Target, the Brassica protein BnaC04g01100D: MPYALGYTTSSSGHRSYKILRRYYSQNDKKVLGEIYEFTSDSWRVLDASFPLLGYSVNRNGVCLKGDAYFVAPRDKVNDAFLITKFDFTTETLVRLPLPFQNLHPWDKAFLSVVRDEKIALLHVWRYCLVQHTCVVNF

Starting minibinder: SLTLREIIKIARSGPSGDVTDAMREAVRDVVEDFAEEDPDFDEDSEDNNEIIVRFAVIDIESLQ

Modelled complex:
Amino acid sequence: MPYALGYTTSSSGHRSYKILRRYYSQNDKKVLGEIYEFTSDSWRVLDASFPLLGYSVNRNGVCLKGDAYFVAPRDKVNDAFLITKFDFTTETLVRLPLPFQNLHPWDKAFLSVVRDEKIALLHVWRYCLVQHTCVVNF
Amino acid sequence: SLTLREIIKIARSGPSGDVTDAMREAVRDVVEDFAEEDPDFDEDSEDNNEIIVRFAVIDIESLQ
């Protein structure tokens, strides 16, 4: 079950921490998100549509400036993956376009953080010998 | 293009720095993922030249 620790920052600079967890719900047949509130020691269900869990081992993602960033498929019909931000202040998802164009459904993507400032993305795929459906021109 | 074998070597011997540290972290995660899926996975294998990698540093502010 992927977890992400993040925070919001008040006008006085005070940080309020939250935990996001994501899981597939058999009853709802979709991925749900829940927020842990430290003050009440409880989880609450988000009323937001979450994409399917990503293909990357780094399913928890990374934290950058209090918000979570992870890789997730675009949608059920289009398997291309995107960097997705969870904003702990608004509690909403923002999908970010990737700088790459040649994304395949079986590719892997791994996130890391540069200087608490930028996101590094390592995109990994196999060279494919099937001439028509694989990018032999790498 | 880089191969998985090449980026593993680069991560091992690259100069210290913020980008290099991020690359090392990502490469470590890739190796762990391959090793979990294949118990015979070998970081030094020439077979890793068949796996292509692309590394990008993304300024999130420029996308928002």

Nothing was measured; all structures and effects on binding were predicted by a model.

## Round 1

The call for E50G/A56V/I58A/S62G was a drop in predicted binding. On the binder's strand, Val56 added packing against target Pro99, but Ala58 lost isoleucine's contacts with target Pro99 and Leu121. Backbone hydrogen bonds survived, so lost packing or the flexible glycines may have been responsible. The starting design remained the incumbent.

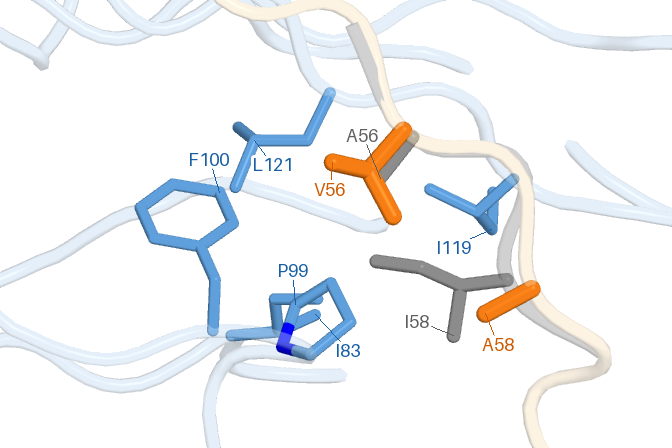
A56V and I58A near target Pro99, Phe100 and Leu121, with old side chains gray, new ones orange and target residues blue. In every panel, a dashed line is a polar contact in that particular model; the discussion ignores those that don't recur across predictions.

## Round 2

With A22N/D59W, predicted binding suffered severely, and no reliable complex emerged. Ala22, on the binder's second helix, had lain against target Val114, and Asp59 against target Lys118. Either larger replacement may have been hard to accommodate.

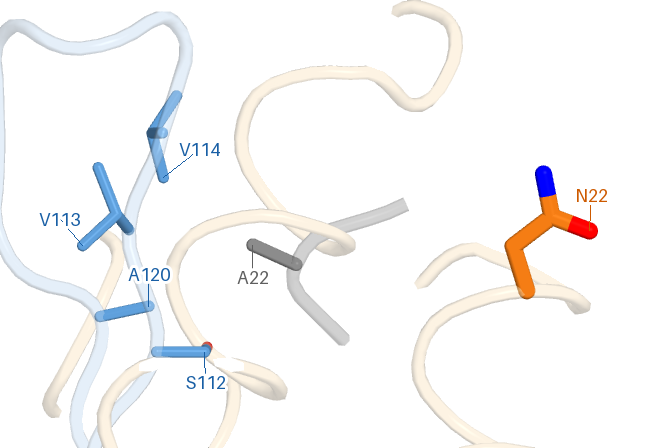
A22N near target Ser112 and Val114, with the variant superposed on the earlier pose.

## Round 3

Under E25N/D29F/E50K/D59K, computed affinity moved downward. Binder Phe29 reached target Asn60, but Asn25 only grazed target Ser112, and Lys59 drew back from target Lys118, plausibly through charge repulsion. The salt bridge from binder Glu61 to target Lys65 also disappeared.

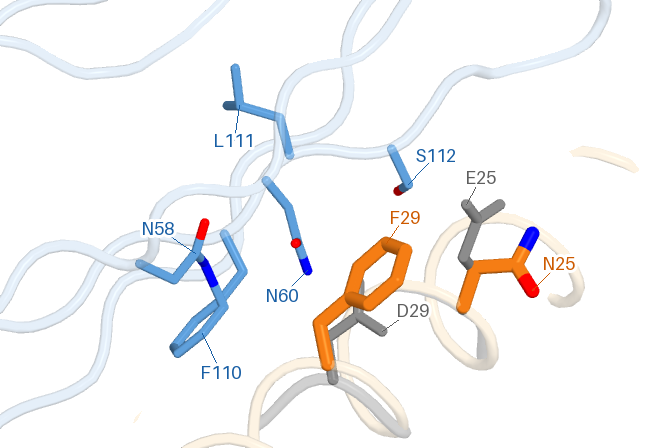
D29F and E25N near target Asn60, Phe110 and Ser112.

## Round 4

In the E25T/R54V/A56Y/V57E variant, the modelled hold on the target was essentially unchanged. Along the binder's strand, Val54 gave up target Phe100, while Tyr56 covered target Pro99, Phe100 and Leu121. Binder Glu57 exchanged packing for a salt bridge to target Lys118. Gains and losses may have cancelled, and the edits were not kept.

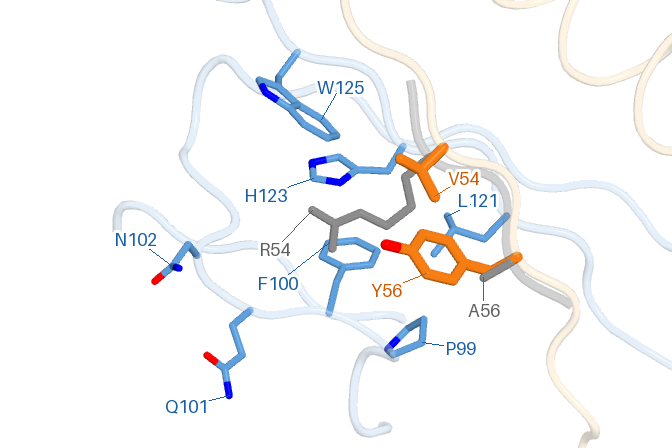
A56Y and R54V near target Pro99, Phe100 and Trp125.

## Round 5

For V27L/I52V, predicted binding was sharply down. Binder Leu27 gained packing on target Leu122, and Val52 preserved the contacts with target Trp125 and Tyr127. Neither local change explained the result, although binder Asp18 lost its salt bridge to target Arg115, suggesting that the helix had been displaced.

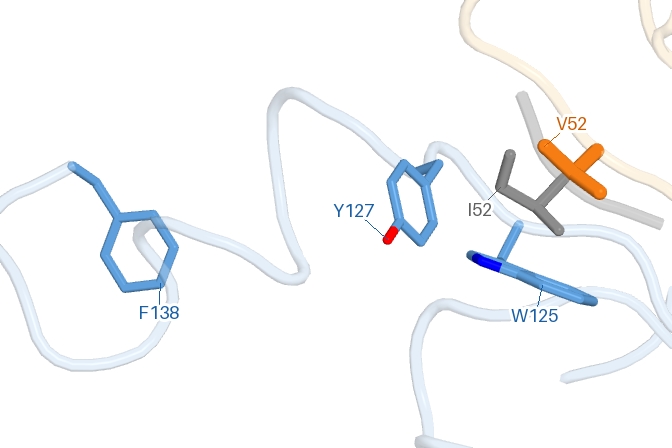
I52V beside target Trp125 and Tyr127.

## Round 6

With E25R/V27A/D33Q/R54N, expected binding suffered greatly, and the binder could not be placed with confidence. The edits removed the charge with which binder Asp33 had paired with target Lys108, and shortened the side chain at 54 that had rested on target Phe100 and Trp125. Their effects could not be separated.

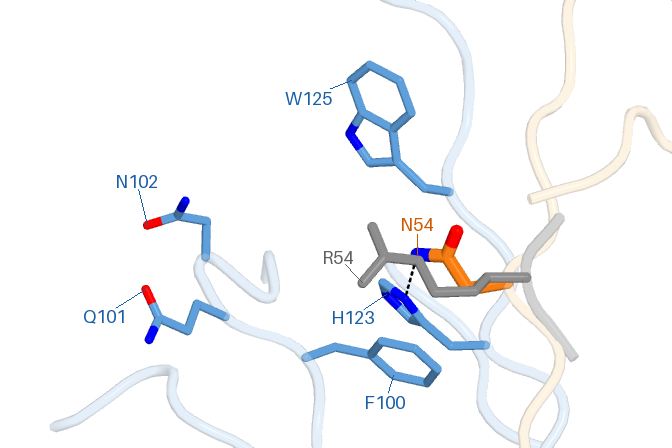
R54N near target Phe100, His123 and Trp125.

## Round 7

Under I7Q/F55S/I60G/Q64Y, predicted affinity moved steeply downward, leaving no trustworthy pose. Binder Phe55 had packed against target Ala120 and Leu122, and Ile60 against target Tyr69, Leu96 and Ile119. Serine and glycine could not fill these hydrophobic sites, a likely cause of the decline.

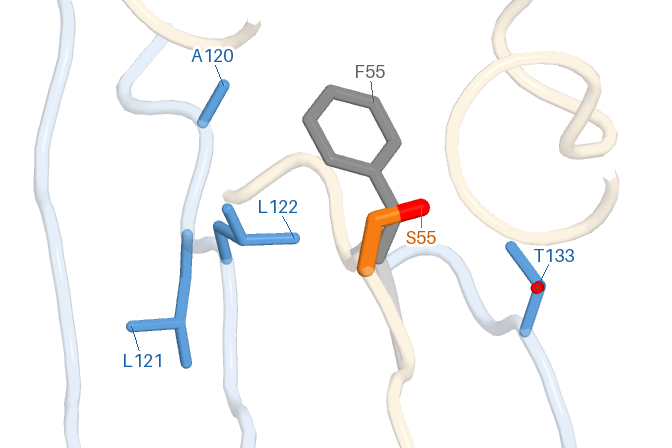
F55S near target Ala120 and Leu122.

## Round 8

In the A26N/V30A/D33F/I52S variant, the modelled hold was stronger. Binder Ala26 had simply rested on target Leu122; Asn26 also hydrogen-bonded to the backbone of target Phe110, Ser112 and Ala120 and to the Ser112 side chain. An amide both donates and accepts hydrogen bonds, which suits exposed backbone.

Binder Phe33 lay against target Lys108 and Phe110 without aspartate's salt bridge, while Ala30 and Ser52 made fewer contacts than their predecessors. Asn26 was a plausible source of the gain, but was not isolated. All four edits entered the new incumbent.

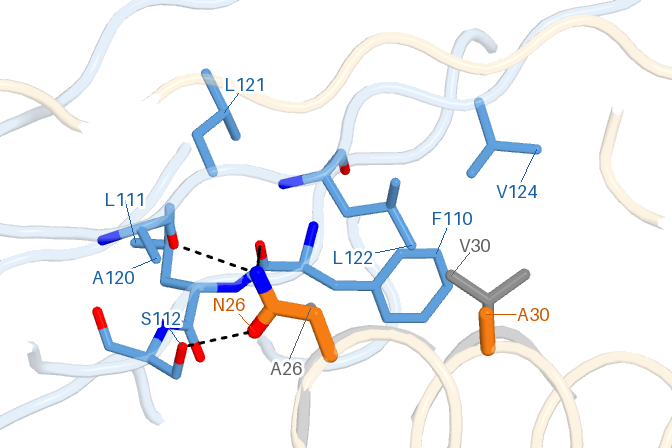
A26N and V30A near target Phe110, Ser112, Ala120 and Leu122.

## Round 9

The call for N26L/F34L was lower predicted binding. Binder Leu26 packed broadly across target residues 110–112 and 120–122 but formed none of asparagine's hydrogen bonds, and Leu34 lost phenylalanine's contact with target Val124. Wider packing apparently did not make up for these losses.

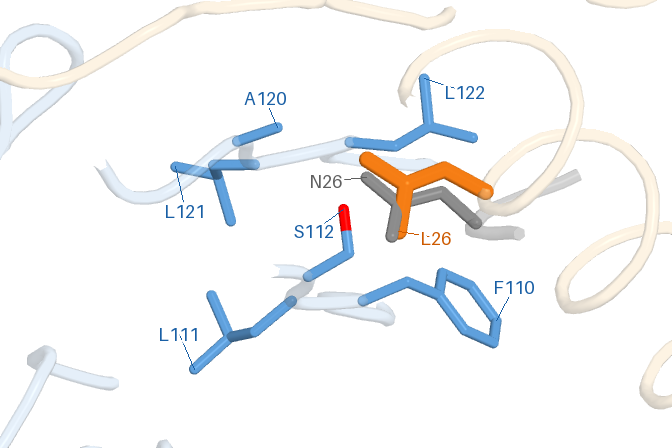
N26L among target Phe110, Ser112, Ala120 and Leu122.

## Round 10

With V19E/A56V, predicted binding improved. Binder Val56 reached target Phe100, which alanine no longer touched in the incumbent; β-branched residues also favor strands. Glu19, like valine before it, only brushed target Val114. Elsewhere, binder Phe33 gained target Tyr55 and Glu36 hydrogen-bonded to target Ser56. Both edits were carried forward, although A56V had also appeared in the weaker variant of round 1 and could not be credited alone.

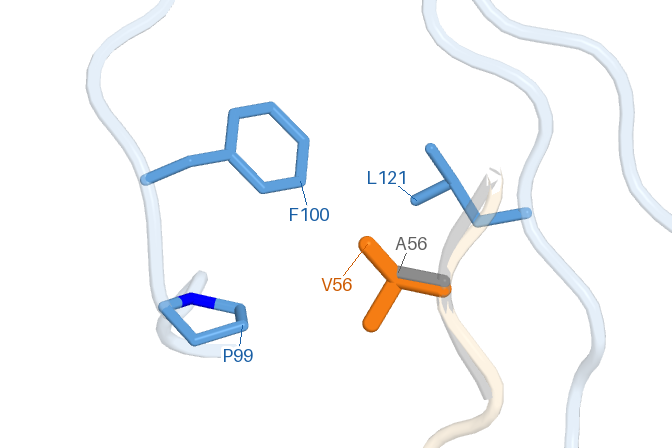
A56V near target Pro99, Phe100 and Leu121.

## Round 11

Under F33E/I58K, computed affinity moved far downward. Binder Glu33 restored a salt bridge to target Lys108 but lost the ring's contacts with target Tyr55 and Phe110. Binder Lys58 kept its backbone bond and touched target Pro99. The pose shifted, breaking the link between binder Asp18 and target Arg115, which suggested that aromatic packing had helped seat the helix.

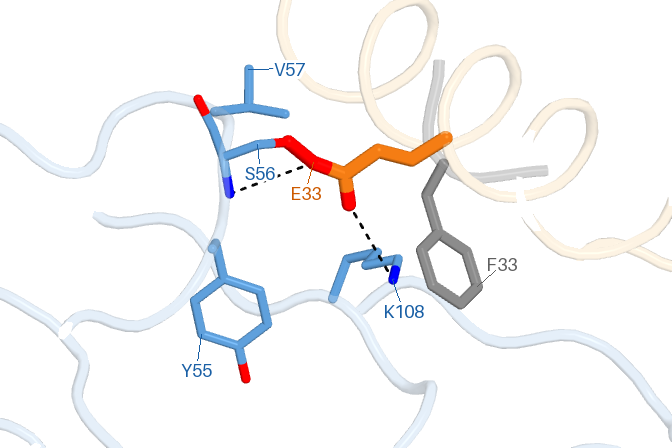
F33E near target Tyr55, Val57 and Lys108, with the old binder superposed on the new pose.

## Round 12

In the E25R/N26L/S52P/I58K variant, the predicted hold was much weaker. Binder Arg25 hydrogen-bonded to the backbone of target Val113, but Leu26 again forfeited asparagine's polar network. Pro52 and Lys58 retained their strand contacts, so the losses at position 26 were the most visible explanation.

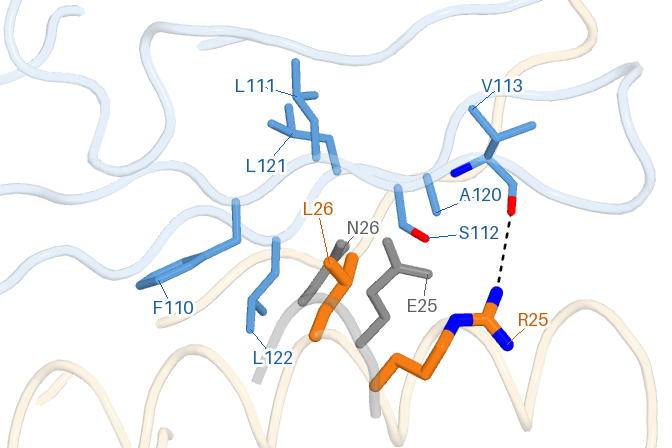
N26L and E25R near target Phe110, Ser112 and Val113.

## Round 13

For N26D/V53I, modelled binding was down by a wide margin. Binder Ile53 touched target Leu122 and Val124 just as valine had. Asp26 kept a hydrogen bond to target Ser112 but lost those to the target backbone. A carboxylate matches the amide's shape yet cannot donate to carbonyls, and burying its charge was probably costly.

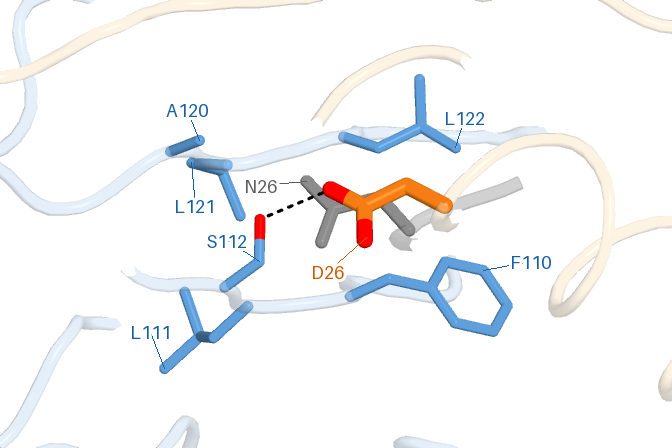
N26D near target Phe110, Ser112 and Ala120.

## Round 14

With D18H/E32R/F33L/S52Y, predicted binding suffered heavily, and no dependable complex was obtained. The binder lost the acid that had paired with target Arg115 and the ring that had spanned target Tyr55 and Phe110, while gaining bulk beside target Trp125. Any of these could have contributed.

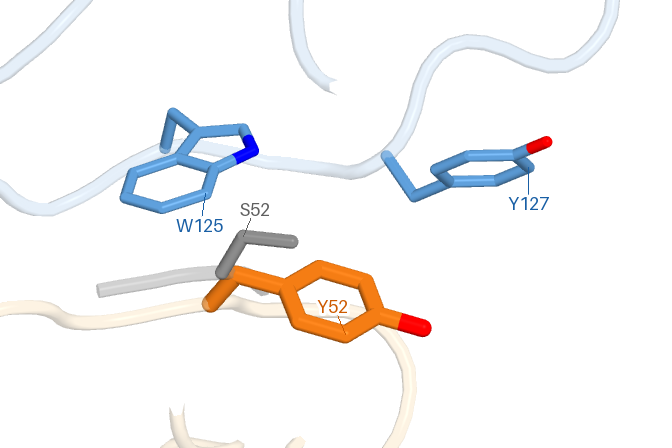
S52Y beside target Trp125 and Tyr127.

## Round 15

Under E36D/V53Y, expected affinity moved downward. Binder Asp36, one methylene shorter than glutamate, no longer reached target Ser56. Binder Tyr53 kept target Leu122 but lost Val124, suggesting that the ring fitted this strand position less well than a compact aliphatic group.

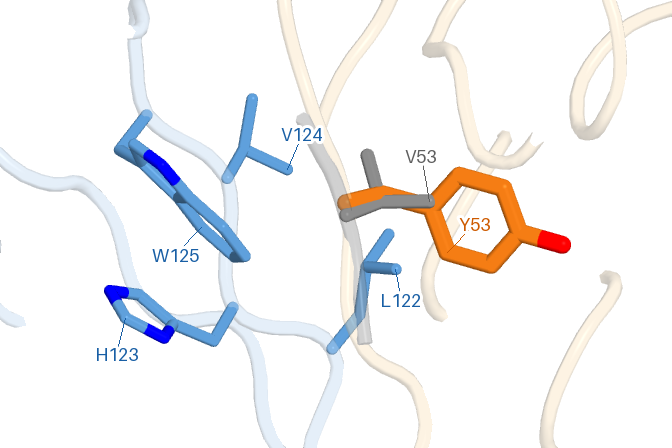
V53Y near target Leu122 and Val124.

## Round 16

In the A22T/E50R/R54Q/I58V variant, the computed hold was far weaker. Binder Gln54 lost arginine's side-chain contacts with target Phe100 and His123. Thr22 packed on target Val114 but lacked alanine's backbone bond to target Ser112, and binder Asn26 lost its bonds to the backbone of target Ser112 and Ala120. The added bulk at 22 may have pushed the helix away.

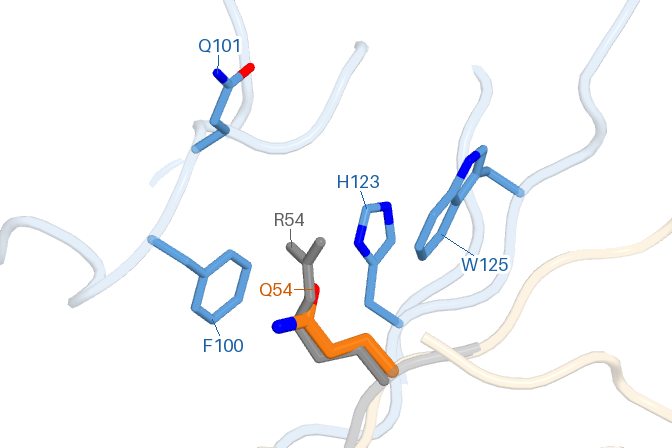
R54Q near target Phe100, His123 and Trp125.

## Round 17

The call for D18W/N26Y/D29F/R54N was a large fall in predicted binding, with no credible pose. Binder Trp18 could not form a salt bridge with target Arg115, and Tyr26 was probably too large for asparagine's site. Asn54 also lacked arginine's reach toward target Phe100.

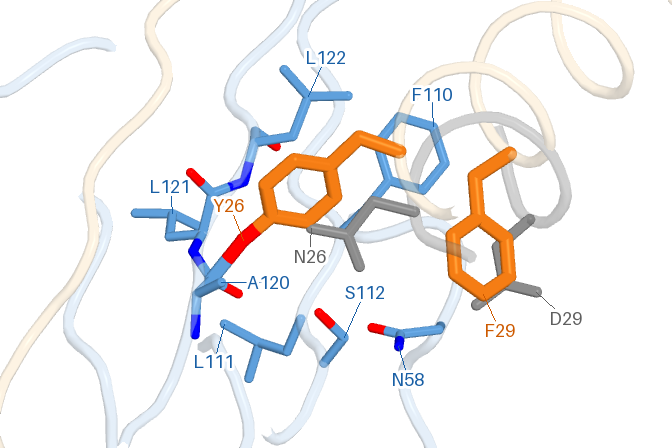
N26Y and D29F near target Phe110, Ser112 and Leu122.

## Round 18

With E25R/V56T, predicted binding was largely unaffected. Binder Arg25 traded packing on target Ser112 for a hydrogen bond to the backbone of target Val113. Thr56 stayed paired with target Leu121 but lost Phe100, suggesting that this contact was dispensable or was compensated. The incumbent was retained.

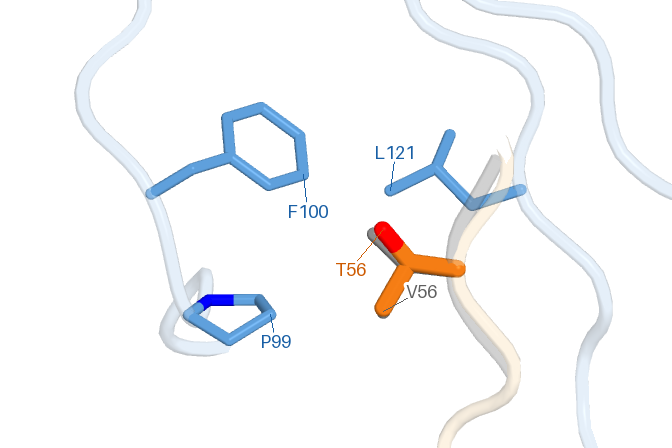
V56T near target Phe100 and Leu121.

## Round 19

Under E32D/F34L/S52P/I58A, modelled affinity moved markedly downward. On the binder's helix, the shorter Asp32 lost target Val57, and Leu34 lost target Trp106 and Val124. Pro52 and Ala58 kept their backbone bonds, although proline generally strains a strand. Reduced helix packing probably contributed.

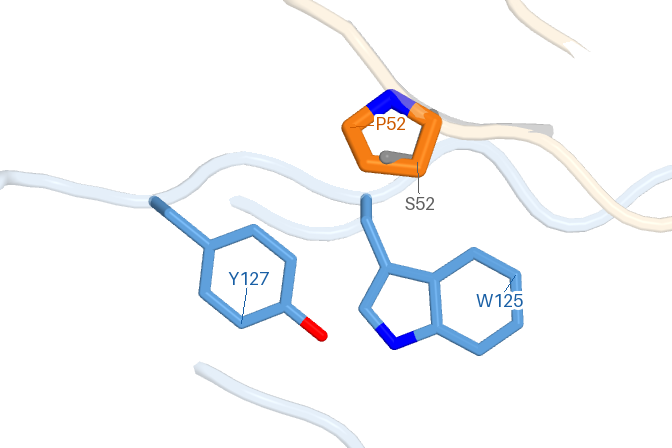
S52P beside target Trp125 and Tyr127.

## Final design

The best design was that of round 10, carrying V19E/A26N/V30A/D33F/I52S/A56V. It was predicted to bind far better than the starting design, with a confidently modelled interface.

Final sequence: SLTLREIIKIARSGPSGDETDAMRENVRDAVEFFAEEDPDFDEDSEDNNEISVRFVVIDIESLQ

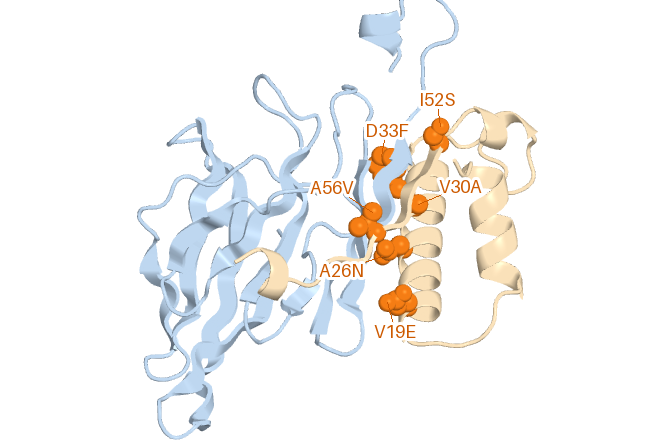
The final complex, with the target pale blue, the binder pale orange and side chains differing from the start as orange spheres.

## What the predictions favored

The predictions favored a binder strand, residues 52–58, paired through its backbone with target residues 119–125, and a helix lying across the neighboring surface. On the helix, they favored a compact amide at 26, bonded to the backbone of target Phe110, Ser112 and Ala120; every variant with leucine, aspartate or tyrosine there fared worse. They also favored alanine at 22, aromatic rings at 33 and 34 against target Tyr55, Phe110 and Val124, and acids at 18 and 61 opposite target Arg115 and Lys65.

Along the strand and following loop, the preferred side chains were hydrophobic: valine at 53, phenylalanine at 55, and isoleucine at 58 and 60. Arg54 covered target Phe100, His123 and Trp125, although valine was tolerated there alongside Tyr56. Binder positions 25 and 56 accepted several chemistries.

Changes to avoid were added bulk at 22, loss of the hydrogen-bond donor at 26, smaller hydrophobic anchors at 34, 55 and 60, and proline in the strand. Because every round combined edits, these preferences remain inferences about individual positions.